The target is a protein from Colwelliaceae annotated as an antibiotic biosynthesis monooxygenase, possibly a single domain of it. Its site combines a helix with a neighbouring strand, and the binder is a nanobody.

Target sequence: MKSALLSIVLLLVTTYVQATPTNNKQVRESMKFGMQAVLIAAEGKGDELANFMLEASETVSKMDGCILYLVQQSLIDNSKVLVTELWDNKESHAASLTNEAVRAIIMKAKPIIIGMDHNPAKYIGGHGI

Starting nanobody: QVQLVESGGGLVQAGDSLRLSCAASGRTLIIYEMGWFRQAPGKERERVASIEAILGDIDYADSVKGRFTISRDNAKRTLYLQMNTLKPEDTAVYYCAAEGFLDKTYWGQGTQVTVSS

Predicted structure:
């Protein structure tokens, strides 16, 4: 009785450990979707644009699949606002662009945006997540 | 400040497919929207498809929905139009267009698409 119960517990622990991999770097990295965005503000509007994007980040950071959403402003050209994103998958990122609160903030920012670029990327690895 | 060069036009038969490309160069970061327009002989230029740069919203003319697909490759600064199930009424000169944030529209020279029955 006790030996049979101990054998069952050991099997469950072993199966549990084998069924919950703690790190599959290659699989996790191939599934993650990154986005590097550059937004260019009208003259004298860099801080305002950065604040709009930071406001958007408050909604986006709570959405399913958002791993990272960073807003940075260039020290060389303060009209450039840089947004670095990482998502569980491309579909989660696409859903963020359909969110009504996010869209409302972007529509408020649109009059002061005079340039933009989006660079989709696969996640390779690194520090900070 | 922005230059657009179309390619991929030609003569095809009804039911065939073509892929148009539009290479953008110059100050492409000022582009707010890109699209494809067409002009058939004796007709006004009409919008075929467009893609908005900030939110990525896509719009199609009713006559091409389900047959044509607009896409872009930001790394190559290239806009595409995949045209499937072509019909004789799709015969036109196809133009790439870019609308800038500063209310200026840039046009390519156009590429001829001819669909024979």
């Amino acid at each position: 009785m006790k030996s049979a119960l101990l054998s069952i517990v050991l099997l469950l622990v072993t199966t549990y450990v084998q069924a919950t991999p703690t790190n599959n770097k290659q699989v996790r990295e191939s599934m993650k979707f990154g986005m590097q965005a550059v937004l260019i503000a009208a003259e004298g509007k860099g801080d305002e644009l950065a604040n709009f994007m930071l406001e958007a980040s408050e909604t986006v950071s709570k959405m399913d699949g958002c791993i990272l959403y960073l807003v940075q402003q260039s020290l060389i050209d303060n009209s450039k606002v840089l947004v670095t994103e990482l998502w569980d998958n491309k579909e989660s990122h696409a859903a963020s662009l359909t969110n009504e609160a996010v869209r409302a903030i972007i529509m408020k920012a649109k009059p002061i945006i005079i340039g933009m670029d989006h660079n989709p990327a696969k996640y390779i690895g690194g520090h900070g997540i | 400040q922005v230059q657009l060069v179309e390619s991929g036009g030609g003569l095809v038969q009804a039911g065939d497919s073509l892929r148009l490309s539009c290479a953008a160069s110059g100050r492409t970061l000022i582009i707010y929207e890109m699209g494809w327009f067409r002009q058939a002989p004796g007709k006004e230029r009409e919008r075929v498809a467009s893609i908005e740069a900030i939110l990525g919203d896509i719009d199609y003319a009713d006559s091409v929905k389900g047959r044509f697909t607009i896409s872009r490759d930001n790394a190559k600064r290239t806009l595409y139009l995949q045209m499937n199930t072509l019909k004789p009424e799709d015969t036109a000169v196809y133009y790439c267009a870019a609308e800038g944030f500063l209310d200026k529209t840039y046009w390519g020279q156009g590429t001829q698409v001819t669909v024979s029955s």

Numbering runs sequentially along each chain, without an antibody scheme. All structures and binding effects here come from computation, and none has been measured.

On the target, the helix presents R103, I106, M107 and K110, and a loop at I113 leads into the strand from I114 to H118. Each round makes a swap in the current lead, the best nanobody so far.

The first round is D57Y in CDR2, where the aspartate forms a salt bridge with the target's R103. The swap is predicted to impair binding. The variant cannot be placed reliably on the target, and the likely cost is the lost charge pairing.

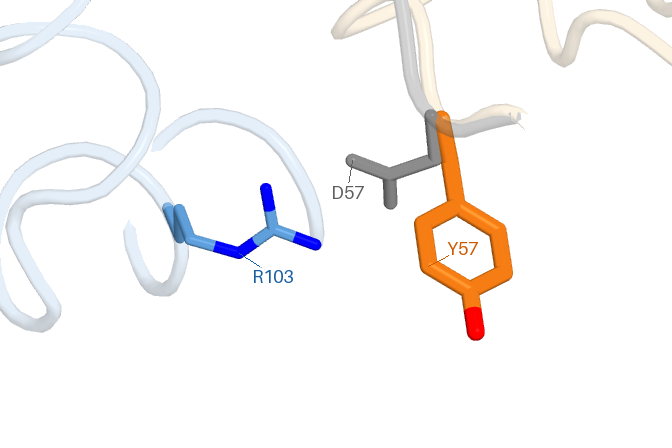
D57Y overlaid on the earlier pose near R103, with the old side chain gray, the new one orange and target residues blue. Each close-up shows one of several predicted models, with close polar atoms joined by dashes; the text counts only contacts that most of the models share.

L29M changes a CDR1 leucine that rests against the target's D117 and makes a backbone hydrogen bond with M116. Predicted binding is impaired, and the pose is uncertain. Methionine can offer the same backbone bond, so leucine's branched, less flexible side chain may be what matters.

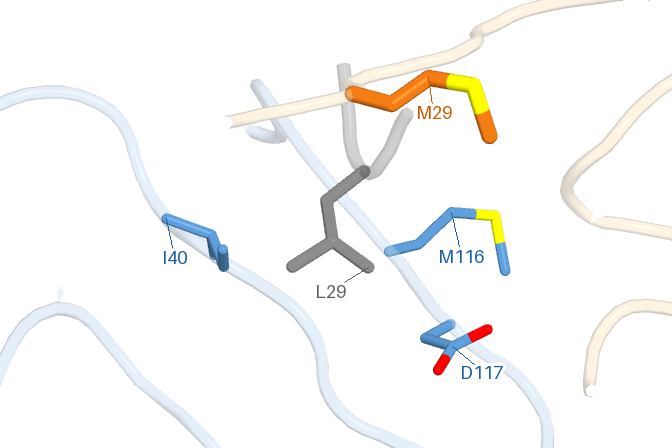
L29M overlaid on the earlier pose, with the target's I40, M116 and D117.

Next door, I30T replaces an isoleucine that only grazes the target's I114 and G115. This swap is predicted to improve binding and joins the current lead. Threonine grazes the same residues, so the contacts do not explain the gain. A smaller, more polar group may suit a partly exposed position.

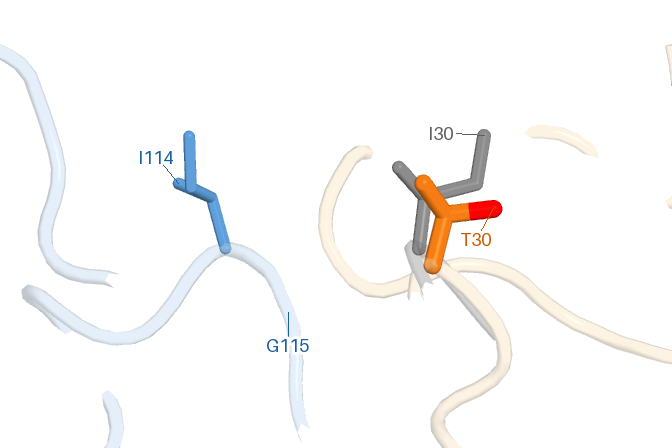
I30T beside the target's I114 and G115.

D57N returns to the aspartate paired with the target's R103. The swap is predicted to impair binding severely, and no dependable pose emerges. Asparagine has nearly the shape of aspartate but is neutral, which points to charge as the important feature.

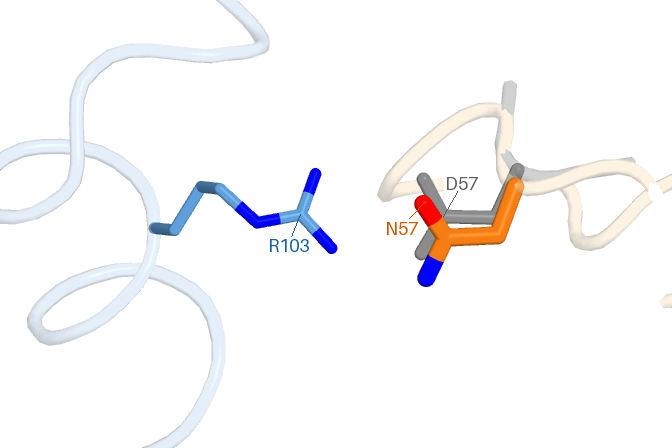
D57N overlaid on the earlier pose, with the target's R103.

In CDR3, F101I alters a phenylalanine lying along the target's I113, I114, G115 and M116. Modelled binding is greatly impaired, with no clear placement. Glycine has no side chain and leaves room for a flat ring against the strand, which a branched isoleucine probably covers poorly.

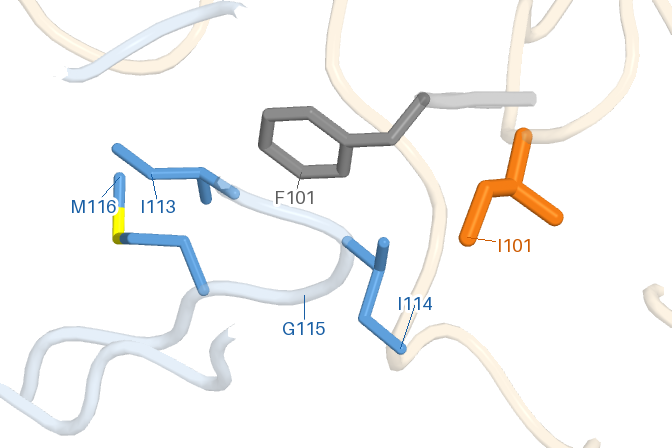
F101I overlaid on the earlier pose, with the target's I113 through M116.

L55F concerns a CDR2 leucine that leans on R103 and I106 of the target helix. Binding is predicted to improve, and F55 enters the current lead. The ring keeps those contacts and reaches M107, plausibly covering more nonpolar surface. Elsewhere, the binder's L102 now meets the target's I114, while its Y32 loses a hydrogen bond to K110.

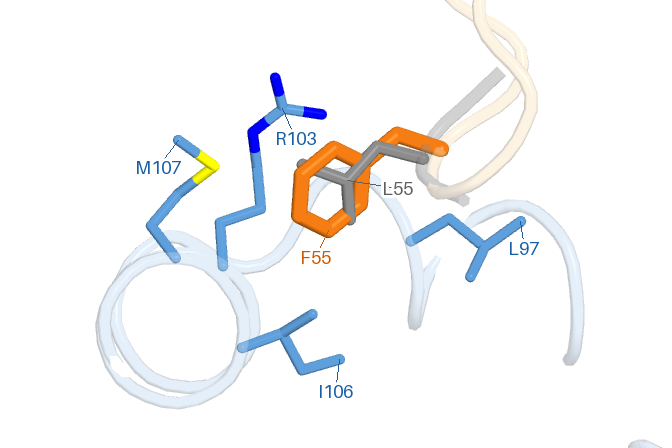
L55F with the target's L97, R103, I106 and M107.

F55Q then exchanges that ring, in contact with the target's R103, I106 and M107, for an amide. The prediction is a large impairment of binding, and the complex is poorly defined. A polar group likely makes a poor partner for this greasy helix face.

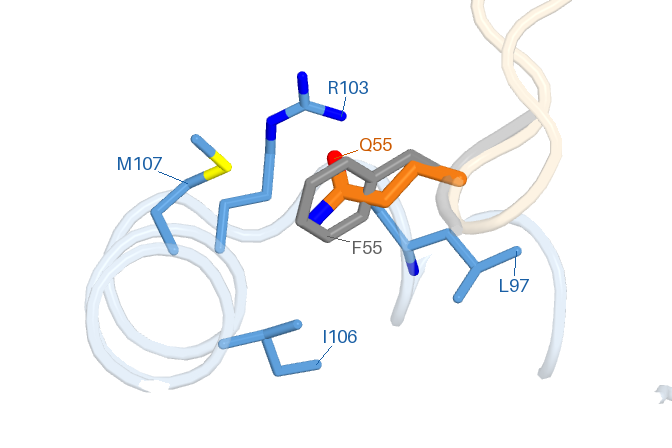
F55Q overlaid on the earlier pose, with the target's L97, R103, I106 and M107.

The following round, I54V, shortens a CDR2 isoleucine that sits against the target's K110 and M116. It is predicted to impair binding sharply, leaving no trustworthy pose. This position spans helix and strand, and valine may be too short to fill the space.

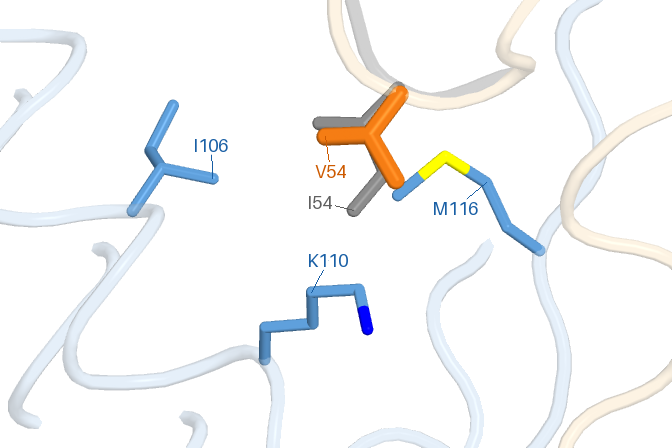
I54V overlaid on the earlier pose, with the target's I106, K110 and M116.

Y32W enlarges a CDR1 tyrosine resting on the target's K110. Here binding is predicted to be impaired. Tryptophan still touches K110, and the binder's I54 gains contact with I106, but the salt bridge from framework R77 to the target's D117 disappears. The bulkier ring may shift the nanobody enough to break that pair.

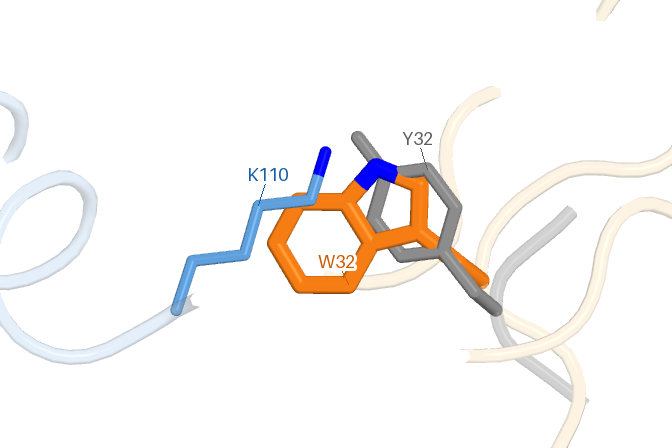
Y32W beside the target's K110.

L29P revisits the leucine that touches the target's D117 and bonds through its backbone to M116. A large impairment of binding is predicted, and the placement is unreliable. Proline lacks an amide hydrogen and restricts the backbone, so it may disrupt the strand pairing as well as removing leucine's side chain.

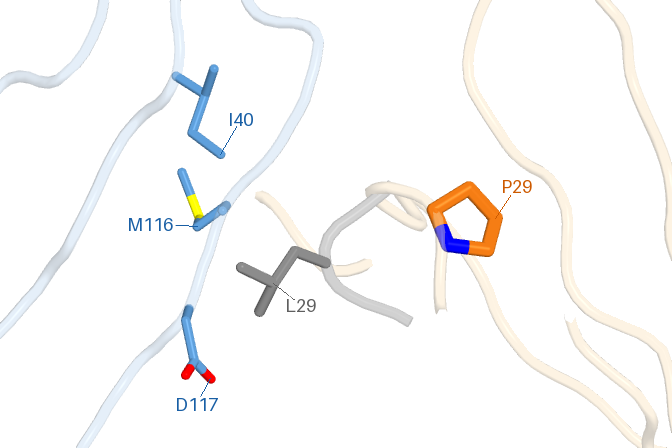
L29P overlaid on the earlier pose, with the target's I40, M116 and D117.

A53P replaces a CDR2 alanine that just brushes the target's M116 and H118. This is predicted to impair binding heavily, with no settled pose. Such light contacts explain little, but proline could distort the loop that carries positions 54, 55 and 57.

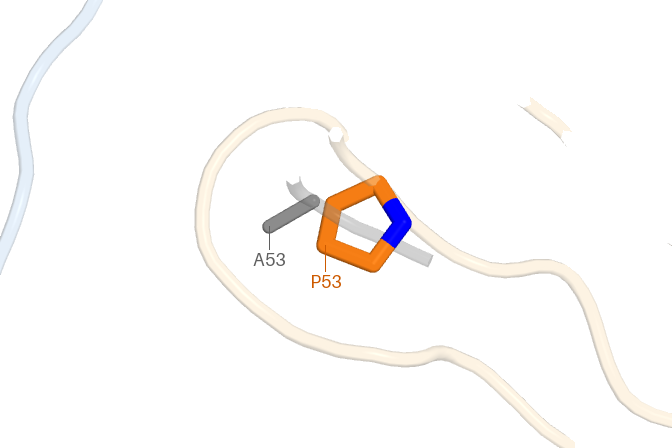
A53P in close-up, with no target residue near enough to be drawn.

F101M puts a flexible chain in place of the ring covering the target's I113 through M116. Predicted binding is strongly impaired, and the variant finds no convincing position. As with isoleucine, hydrophobicity alone seems insufficient.

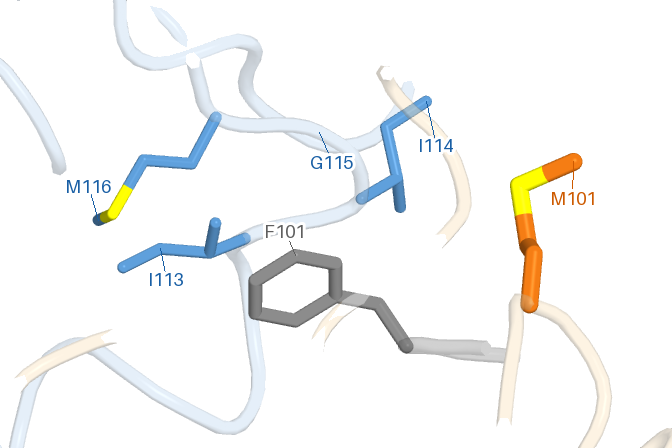
F101M overlaid on the earlier pose, with the target's I113 through M116.

I54L moves the branch point of the side chain that touches the target's K110 and M116. The swap is predicted to improve binding and is carried into the current lead. Leucine keeps both partners and adds I106. Together with the valine result, this suggests that reach between helix and strand matters.

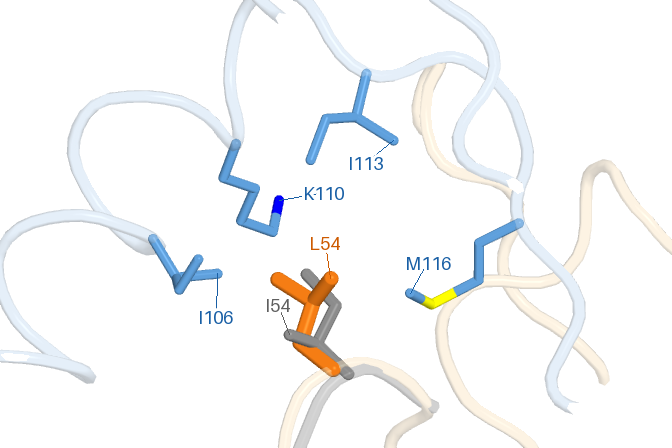
I54L with the target's I106, K110, I113 and M116.

F101E brings a carboxylate to the phenylalanine's place along the target's I113 through M116. Binding is predicted to be greatly impaired, and the pose is in doubt. Glutamate gives up the ring and would probably bury a charge against nonpolar residues.

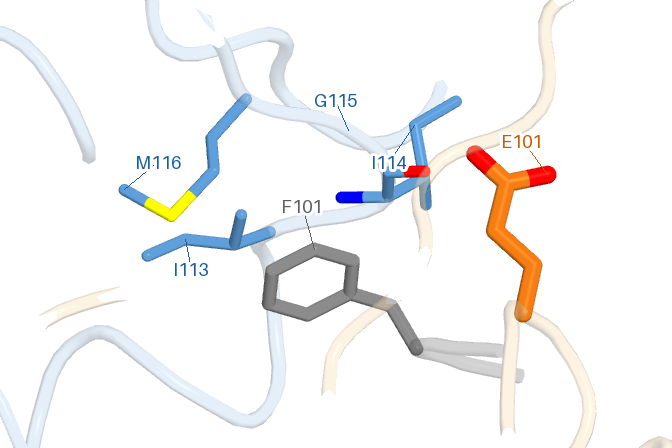
F101E overlaid on the earlier pose, with the target's I113 through M116.

F101Y adds a hydroxyl to the same ring, which lies on the target's I113 through M116. It is predicted to impair binding severely. Tyrosine touches the same residues, but the binder's Y32 loses contact with K110 and its L102 with I114. The hydroxyl may fit poorly and displace neighbouring parts of the interface.

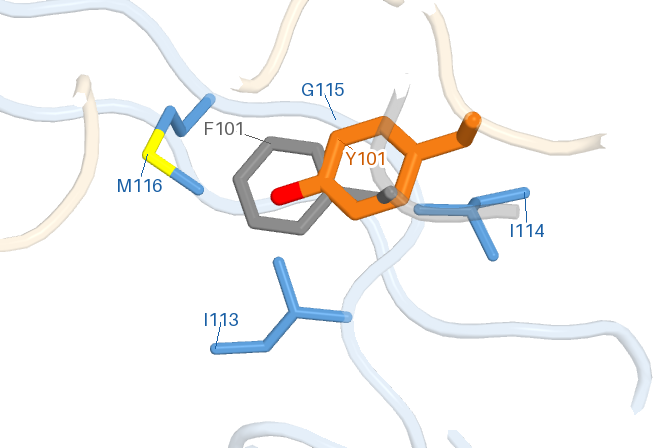
F101Y with the target's I113 through M116.

F55Y adds a hydroxyl to the ring against the target's R103, I106 and M107. The predicted result is a major impairment of binding, without a reliable pose. As with glutamine, polarity may be the problem, though the extra length could also crowd the helix.

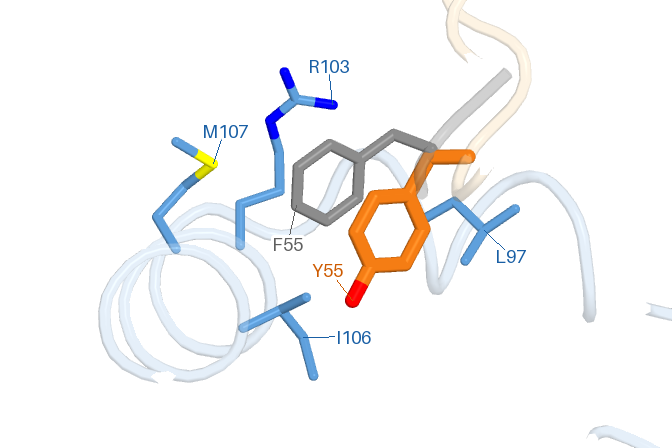
F55Y overlaid on the earlier pose, with the target's L97, R103, I106 and M107.

The best design overall carries I30T, I54L and L55F. It is predicted to bind far better than the starting nanobody, and its interface is modelled with confidence.

Final nanobody: QVQLVESGGGLVQAGDSLRLSCAASGRTLTIYEMGWFRQAPGKERERVASIEALFGDIDYADSVKGRFTISRDNAKRTLYLQMNTLKPEDTAVYYCAAEGFLDKTYWGQGTQVTVSS

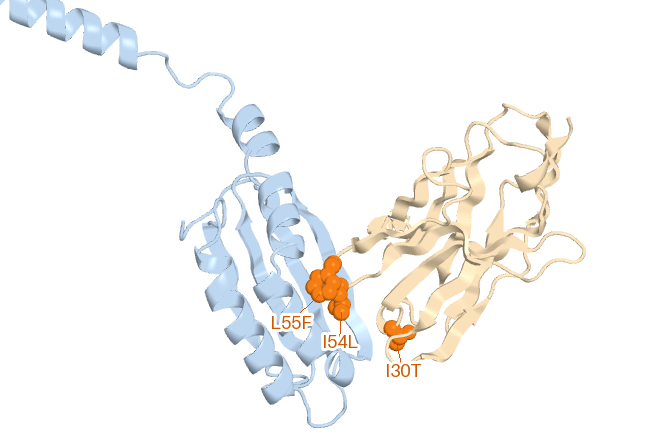
The final complex, with the target pale blue, the binder pale orange and the changed side chains as orange spheres.

For this target, the predictions favor a closely fitted nonpolar core. Binder position 101 calls for phenylalanine along the target's I113 through M116, with L102 beside it on I114. Position 55 does best with phenylalanine against R103, I106 and M107, and position 54 with leucine spanning I106, K110 and M116.

Around that core, they favor keeping the salt bridges from the binder's D57 to R103 and from its R77 to D117, although position 77 is never varied. Leucine suits position 29, where the backbone pairs with the target's M116, threonine suits 30, and tyrosine suits 32 against K110.

The swaps to avoid, by these predictions, are neutral residues at 57, proline at 29 or 53, methionine at 29, tryptophan at 32 and a shorter chain at 54. At 55 and 101, avoid giving up the ring or adding polarity, even a single hydroxyl.